# Editing a minibinder against holo-[acyl-carrier-protein] synthase

The target is holo-[acyl-carrier-protein] synthase from Actinomycetota.

Target sequence: MVGVGVDVVDPVRFEQVLARRPALEERVFTPAERELAVGAQRLSRLSTRFAAKEAAWKALGVGMGAVGLRDVEVVGGGDEAPSLSLHGRAAALASRSGVRRWHLSLTHTERTAIAFVVAEGAPGASSPTADRPSGPHPVRLDDPLD

Starting binder: SAEAKVAALERMAERIDSPPALLYFTIKFYYNYDEALDRFGGNMTPEQREILERFERLAERMREKYGDQFDGDDQ

Folding the sequences together gives this model.
Amino acid sequence: MVGVGVDVVDPVRFEQVLARRPALEERVFTPAERELAVGAQRLSRLSTRFAAKEAAWKALGVGMGAVGLRDVEVVGGGDEAPSLSLHGRAAALASRSGVRRWHLSLTHTERTAIAFVVAEGAPGASSPTADRPSGPHPVRLDDPLD
Amino acid sequence: SAEAKVAALERMAERIDSPPALLYFTIKFYYNYDEALDRFGGNMTPEQREILERFERLAERMREKYGDQFDGDDQ
Repeated sequence: MVGVGVDVVDPVRFEQVLARRPALEERVFTPAERELAVGAQRLSRLSTRFAAKEAAWKALGVGMGAVGLRDVEVVGGGDEAPSLSLHGRAAALASRSGVRRWHLSLTHTERTAIAFVVAEGAPGASSPTADRPSGPHPVRLDDPLD
Repeated sequence: SAEAKVAALERMAERIDSPPALLYFTIKFYYNYDEALDRFGGNMTPEQREILERFERLAERMREKYGDQFDGDDQ
């Protein structure tokens, strides 16, 4: 396992952000992602996809601006299970980090959208820090922005 | 806490080095600023008011530095 990431987004709050700046949606989401975000499911689909992009960054151990938001694409999720497709710099970074496979799970309520992401690597490409969640390490601090 | 969120945004602003980073900052800034406004409501304590003033000063700095890239896409 290369890493794991989880992220939580309030769909109502996220919609308020997009409404302030309509151009943001095009900059964050691919056309395919936007095509699936229609009708009654729009807010939940956009907010879960944003959470997935953030969770993927966490799973890779990278911060703000290391990869573009559209370079981490959630594919499917309409009629099939959603999955991740990485492009450009995000794909290159994932490859250098030893990622061979991605796992994605999304869920939501009216006010909570959650994405859970696992970046899986090959056996023997161990990440000892990522594999020692319960060792003598005393404290994990949550990112206050997430 | 809202104080921790504005402090993290202040640190993030110092690290912006690309258009993707500015985009991400913009989204997180408004997401957390709107959350603070909603949580504090109309009758703010002095501490809550000070936190909102930090958000607002940060926004002013971002407009000065980045202009339309931060605050002007939808004039």

All structures and binding outcomes here are computed predictions, not measurements.

## The binder's helices and loops

Candidate 1, L9F, S18E and D74T: predicted binding deteriorates versus the parent (the best design so far, here the starting binder). Binder Phe9 shifts from target Leu145 to Pro144, and Thr74 leaves target Pro22. Binder Glu18 gains a salt bridge to target Arg89, apparently too little to offset the losses.

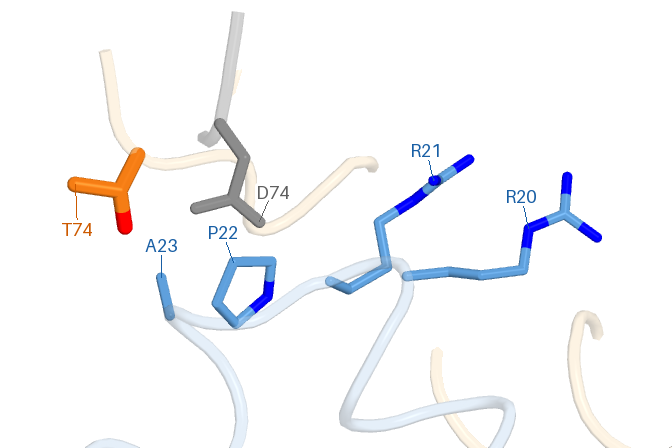
D74T beside target Arg20, Arg21, Pro22 and Ala23, with the old side chain gray, the new one orange and the target blue. The close-ups each come from a single predicted structure, whose polar contacts are dashed; the text goes by what most predictions agree on, which may be fewer bonds.

With Y30K, D34E and D73S in place, candidate 2 is predicted to bind far more weakly than the parent. Binder Tyr30 originally rests against target Val17 and Arg20, and binder Asp34 pairs with that arginine. Lysine may be repelled there, but no reliable pose emerges.

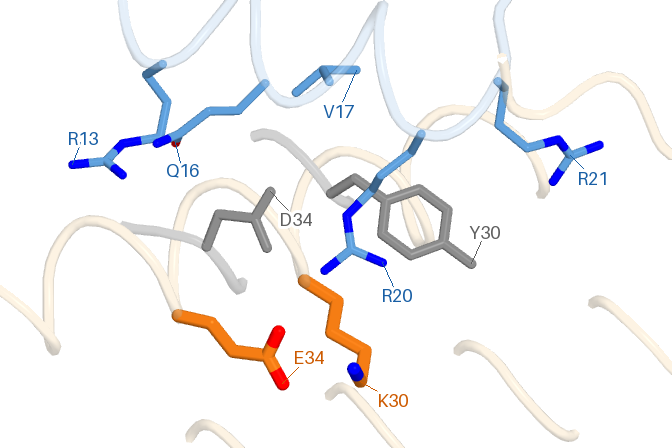
Y30K and D34E overlaid on the parent's pose, near target Arg13, Val17 and Arg20.

Candidate 3 tests P20Y, K28F and D74P, and the computed call is strongly unfavorable. Replacing binder Lys28 removes salt bridges to target Glu54 and Asp146 and a hydrogen bond to the target's Leu145 backbone. Phenylalanine meets Glu54 without balancing its charge, which may outweigh the added packing of binder Tyr20.

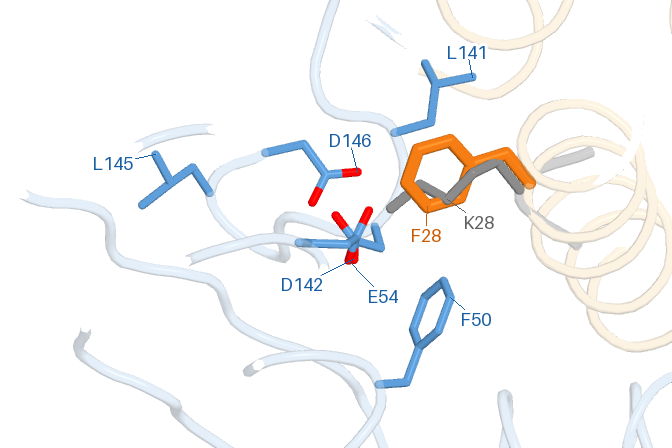
K28F among target Phe50, Glu54, Leu145 and Asp146.

Candidate 4, L9Y, L23G and D71P: predicted binding holds steady, and the parent stays. Binder Gly23 gives up leucine's packing against target Arg27, Val28 and Leu69. In a shifted pose, binder Pro71 trades a salt bridge with target Arg21 for contact with Ala23, Leu24 and Arg27, perhaps compensating.

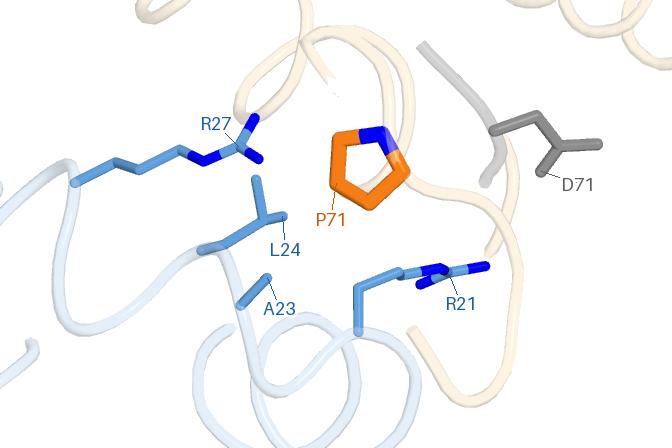
D71P beside target Arg21, Ala23, Leu24 and Arg27.

## The second helix and the binder's tail

With D34P, E35K and D71Q, candidate 5 has much weaker modelled binding. Its placement is uncertain, but the edits remove the parent's acidic partners for target Arg20 and Arg21 and introduce lysine near target Arg13. Proline may also distort the helix.

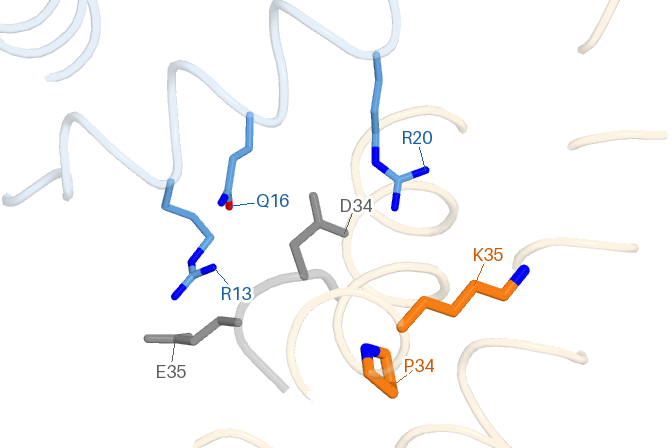
D34P and E35K overlaid on the parent's pose, near target Arg13, Gln16 and Arg20.

For candidate 6, carrying Y33D, F70V and D73E, the prediction is strongly unfavorable. No dependable pose results. The original residues touch the target lightly at most, so contacts do not explain the drop.

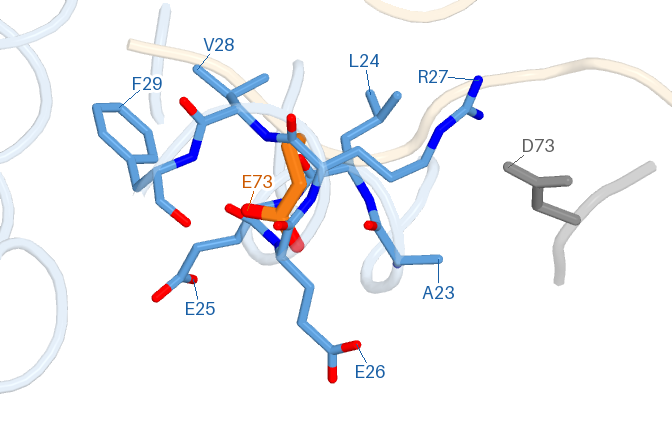
D73E overlaid on the parent's pose, near target Ala23 through Phe29.

Candidate 7, A4N, L23M and D38S: computed binding declines. Binder Met23 keeps much of leucine's footprint, exchanging target Val28 for Leu24. The likelier costs are binder Asn4 losing target Pro144 and binder Ser38 losing the salt bridge to target Arg13, although binder Glu35 now pairs with that arginine.

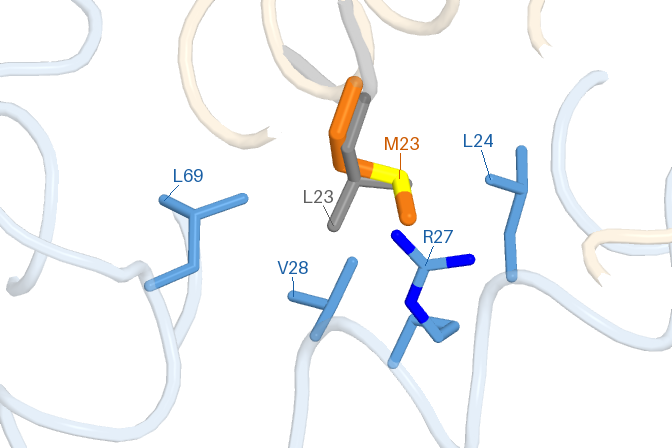
L23M among target Leu24, Arg27, Val28 and Leu69.

## The target's C-terminus and the interface rim

With L9T, K28H and D71Q in place, candidate 8 is expected to bind far more weakly. It cannot be placed reliably. Histidine is shorter than lysine and mostly neutral, so it probably cannot maintain the salt bridges to target Glu54 and Asp146.

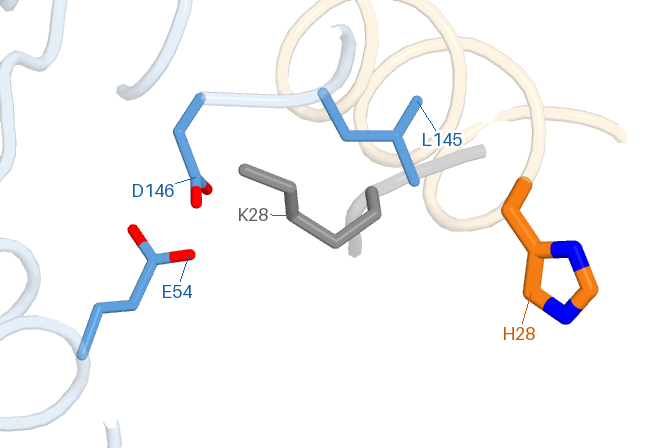
K28H overlaid on the parent's pose, near target Glu54, Leu145 and Asp146.

Candidate 9 tests A4L, L9W and D73Y, and the predicted effect is unfavorable. Despite their size, binder Leu4 and Trp9 lose their predecessors' contacts with target Pro144 and Leu145, while binder Tyr73 only grazes the surface. Extra bulk does not guarantee packing.

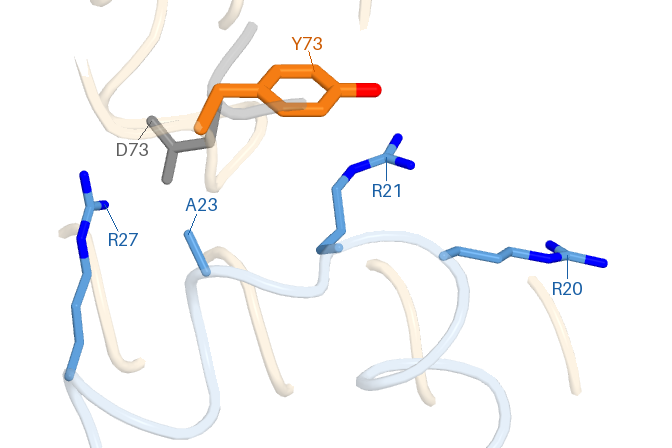
D73Y beside target Arg20, Arg21, Ala23 and Arg27.

Candidate 10, Y33D, E35W and Q69D: predicted binding deteriorates sharply. The pose is unresolved. Tryptophan removes a negative charge beside target Arg13, and Y33D recurs from candidate 6. Aspartate is a poor helix former, so damage to the binder's fold is possible.

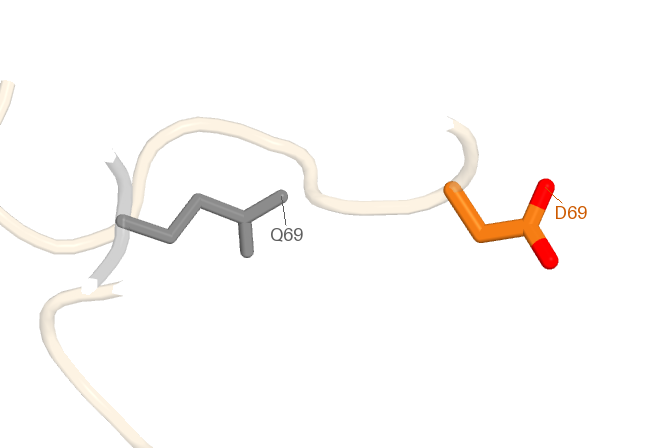
Q69D overlaid on the parent's pose, with no target residue close enough to draw.

With M12F, R15I and K28V, candidate 11 has far weaker computed binding. No trustworthy pose is found. In the parent, binder Met12 lies against target Met64 and binder Lys28 pairs with target Glu54 and Asp146, a pairing that valine cannot supply.

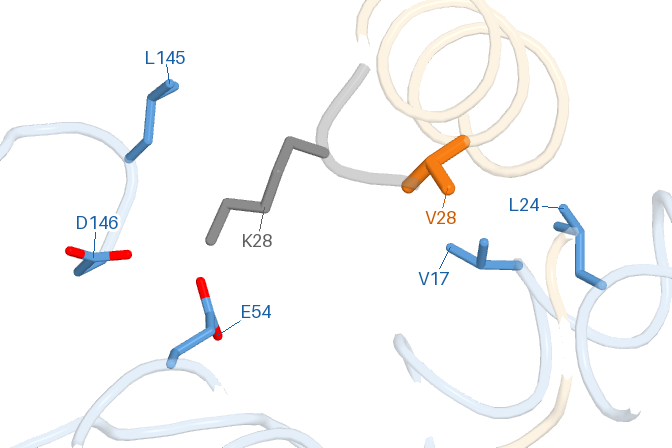
K28V overlaid on the parent's pose, near target Glu54, Leu145 and Asp146.

## Along the second helix

Candidate 12 tests P20D, L23T and Y30F, and the computed call is favorable. Binder Asp20 settles against target Gly68, and binder Thr23 retains target Arg27 and Leu69 while releasing Val28. Binder Phe30 keeps target Val17 and Arg20 and adds Arg21, while binder Ile27 gains target Phe14 and Val17. The smaller side chains at 23 and 30 may seat the helix better, though no edit is isolated. This becomes the parent.

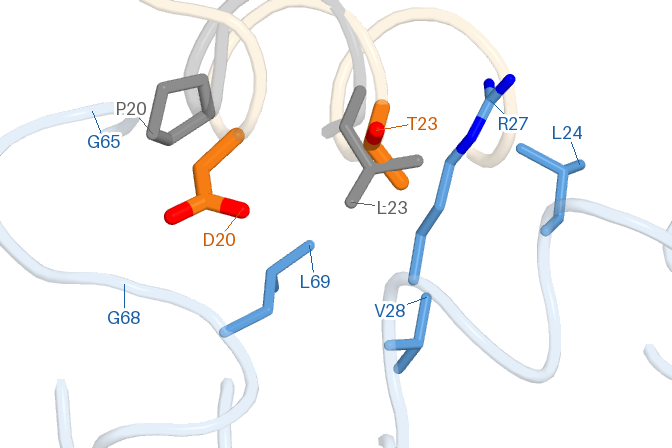
L23T and P20D near target Arg27, Val28, Gly68 and Leu69.

Candidate 13, D20P, F30K and D71P: modelled binding falls far below the new parent's. As in candidate 2, lysine replaces the ring facing target Val17 and Arg20, and no reliable pose follows. The binder also loses its acidic partner for target Arg21.

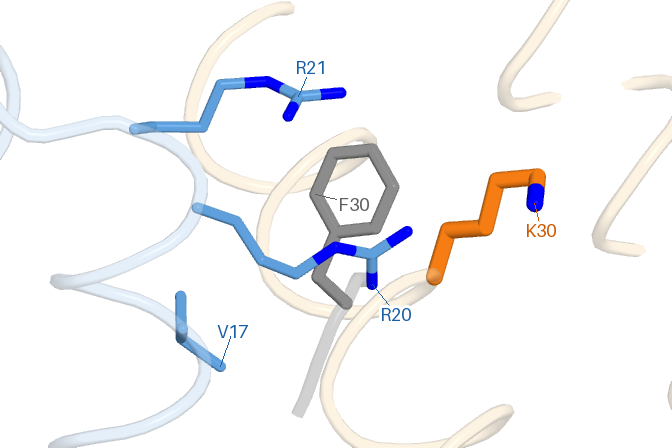
F30K overlaid on the parent's pose, near target Val17, Arg20 and Arg21.

With S18F, D38Q and F70M in place, candidate 14 is predicted to bind much more weakly. Its geometry is uncertain. Glutamine cannot reproduce the salt bridge from binder Asp38 to target Arg13, but the other positions only brush the target in the parent, leaving the size of the loss unexplained.

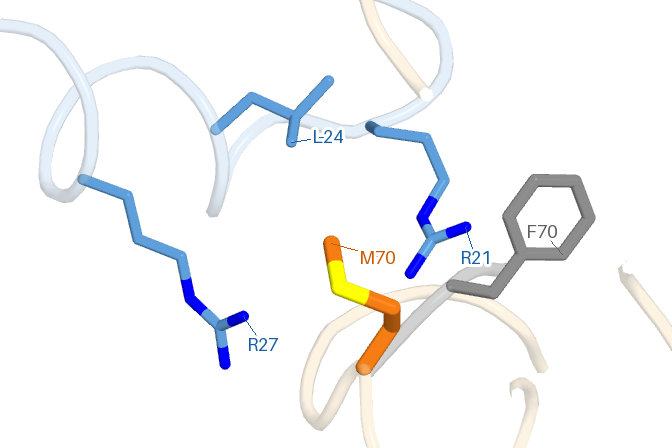
F70M near target Arg21, Leu24 and Arg27.

For candidate 15, carrying A8G, K28M and D71A, the prediction is unfavorable. Binder Met28 still touches target Phe50 but loses Glu54 and Leu145, suggesting that lysine offers more than length. Binder Gly8 also releases target Leu145, and the salt bridge to target Arg21 disappears.

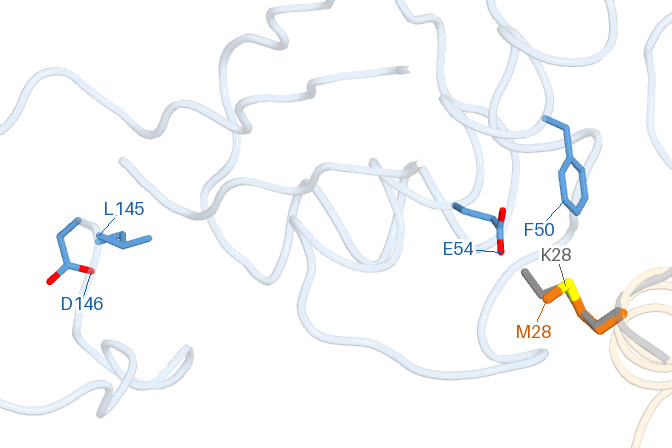
K28M among target Phe50, Glu54, Leu145 and Asp146.

Candidate 16, Y24F, F30T and E35P: predicted binding drops steeply. Without its hydroxyl, binder residue 24 loses the hydrogen bond to target Glu54, and contact with target Trp57 also goes. Binder Thr30 gains hydrogen bonds, but the pose shifts and binder Ile27 leaves target Phe14 and Val17. Proline in the helix may share the blame.

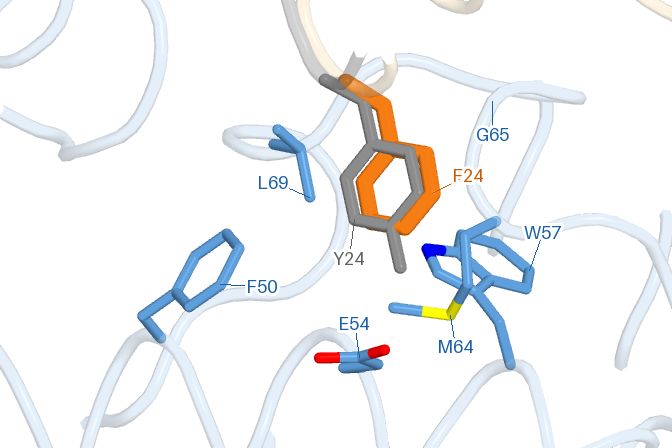
Y24F among target Phe50, Glu54, Trp57 and Met64.

## The binder's tail

With G72A, D73L and Q75N in place, candidate 17 has stronger predicted binding than the parent. These positions previously made little or no contact. Binder Ala72 now touches target Leu24 and forms a backbone-to-backbone hydrogen bond with target Ala23, while binder Asn75 hydrogen-bonds to target Glu26 and Arg27. Binder Leu73 only skims the surface. The tail appears better anchored, and this becomes the parent.

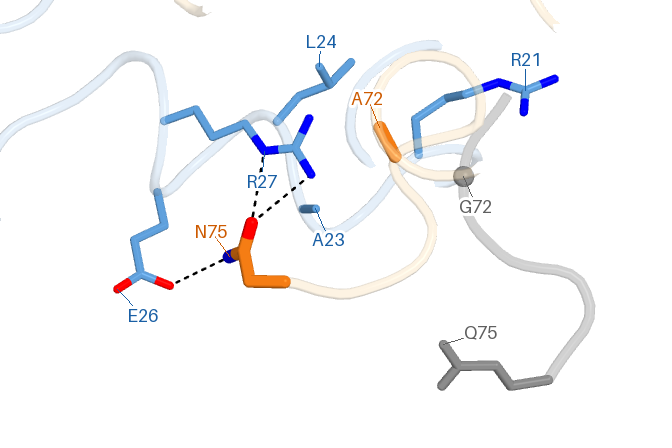
G72A and Q75N beside target Ala23, Leu24, Glu26 and Arg27.

Candidate 18 tests D20N, A72G and N75Q, and the computed call is unfavorable. Binder Gly72 keeps the backbone bond but loses target Leu24, and binder Gln75 loses the bonds to target Glu26 and Arg27. Binder Asn20 gains hydrogen bonds to the target backbone at Val67 and Leu69. This supports a role for binder Ala72 and Asn75, though D20N clouds the comparison.

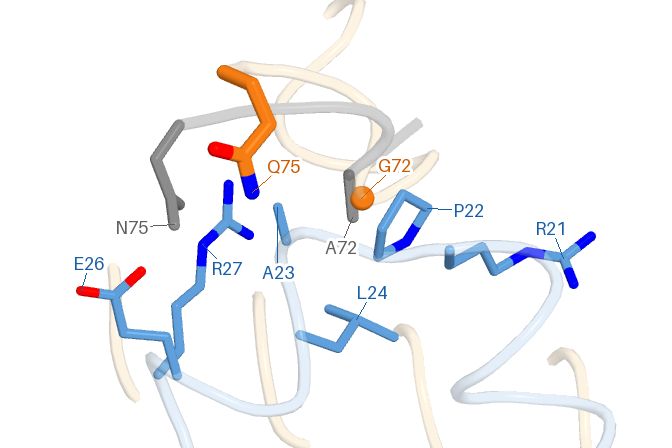
A72G and N75Q beside target Ala23, Leu24, Glu26 and Arg27.

## The whole interface

Candidate 17 is the best design overall, carrying P20D, L23T, Y30F, G72A, D73L and Q75N. It is predicted to bind better than the start, with a confidently modelled interface.

Final binder: SAEAKVAALERMAERIDSPDALTYFTIKFFYNYDEALDRFGGNMTPEQREILERFERLAERMREKYGDQFDALDN

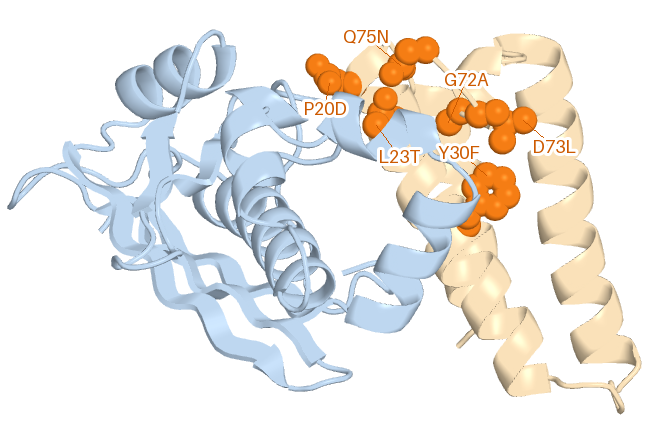
The final complex, with the target pale blue, the binder pale orange and side chains that differ from the start as orange spheres.

The predictions favor an interface built on the binder's second helix, although grouped edits make each positional preference an inference. Binder Tyr24 and Lys28 give target Glu54 a hydroxyl and a positive charge. Binder Ile27 and Tyr31, never edited, cover the region around target Phe14. Binder position 30 appears to need an aromatic ring against target Val17, while acids at 34 and 38 suit target Arg20 and Arg13.

At the edges, the predictions favor keeping binder Ala4, Ala8 and Leu9 against target Pro144 and Leu145, and they accommodate compact Asp20 and Thr23 early in the second helix. In the tail, they favor a small nonpolar side chain at 72 and a short amide at 75. They argue against replacing binder Lys28, placing lysine beside the target's arginines, putting aspartate at binder position 33, or introducing proline at 34 or 35.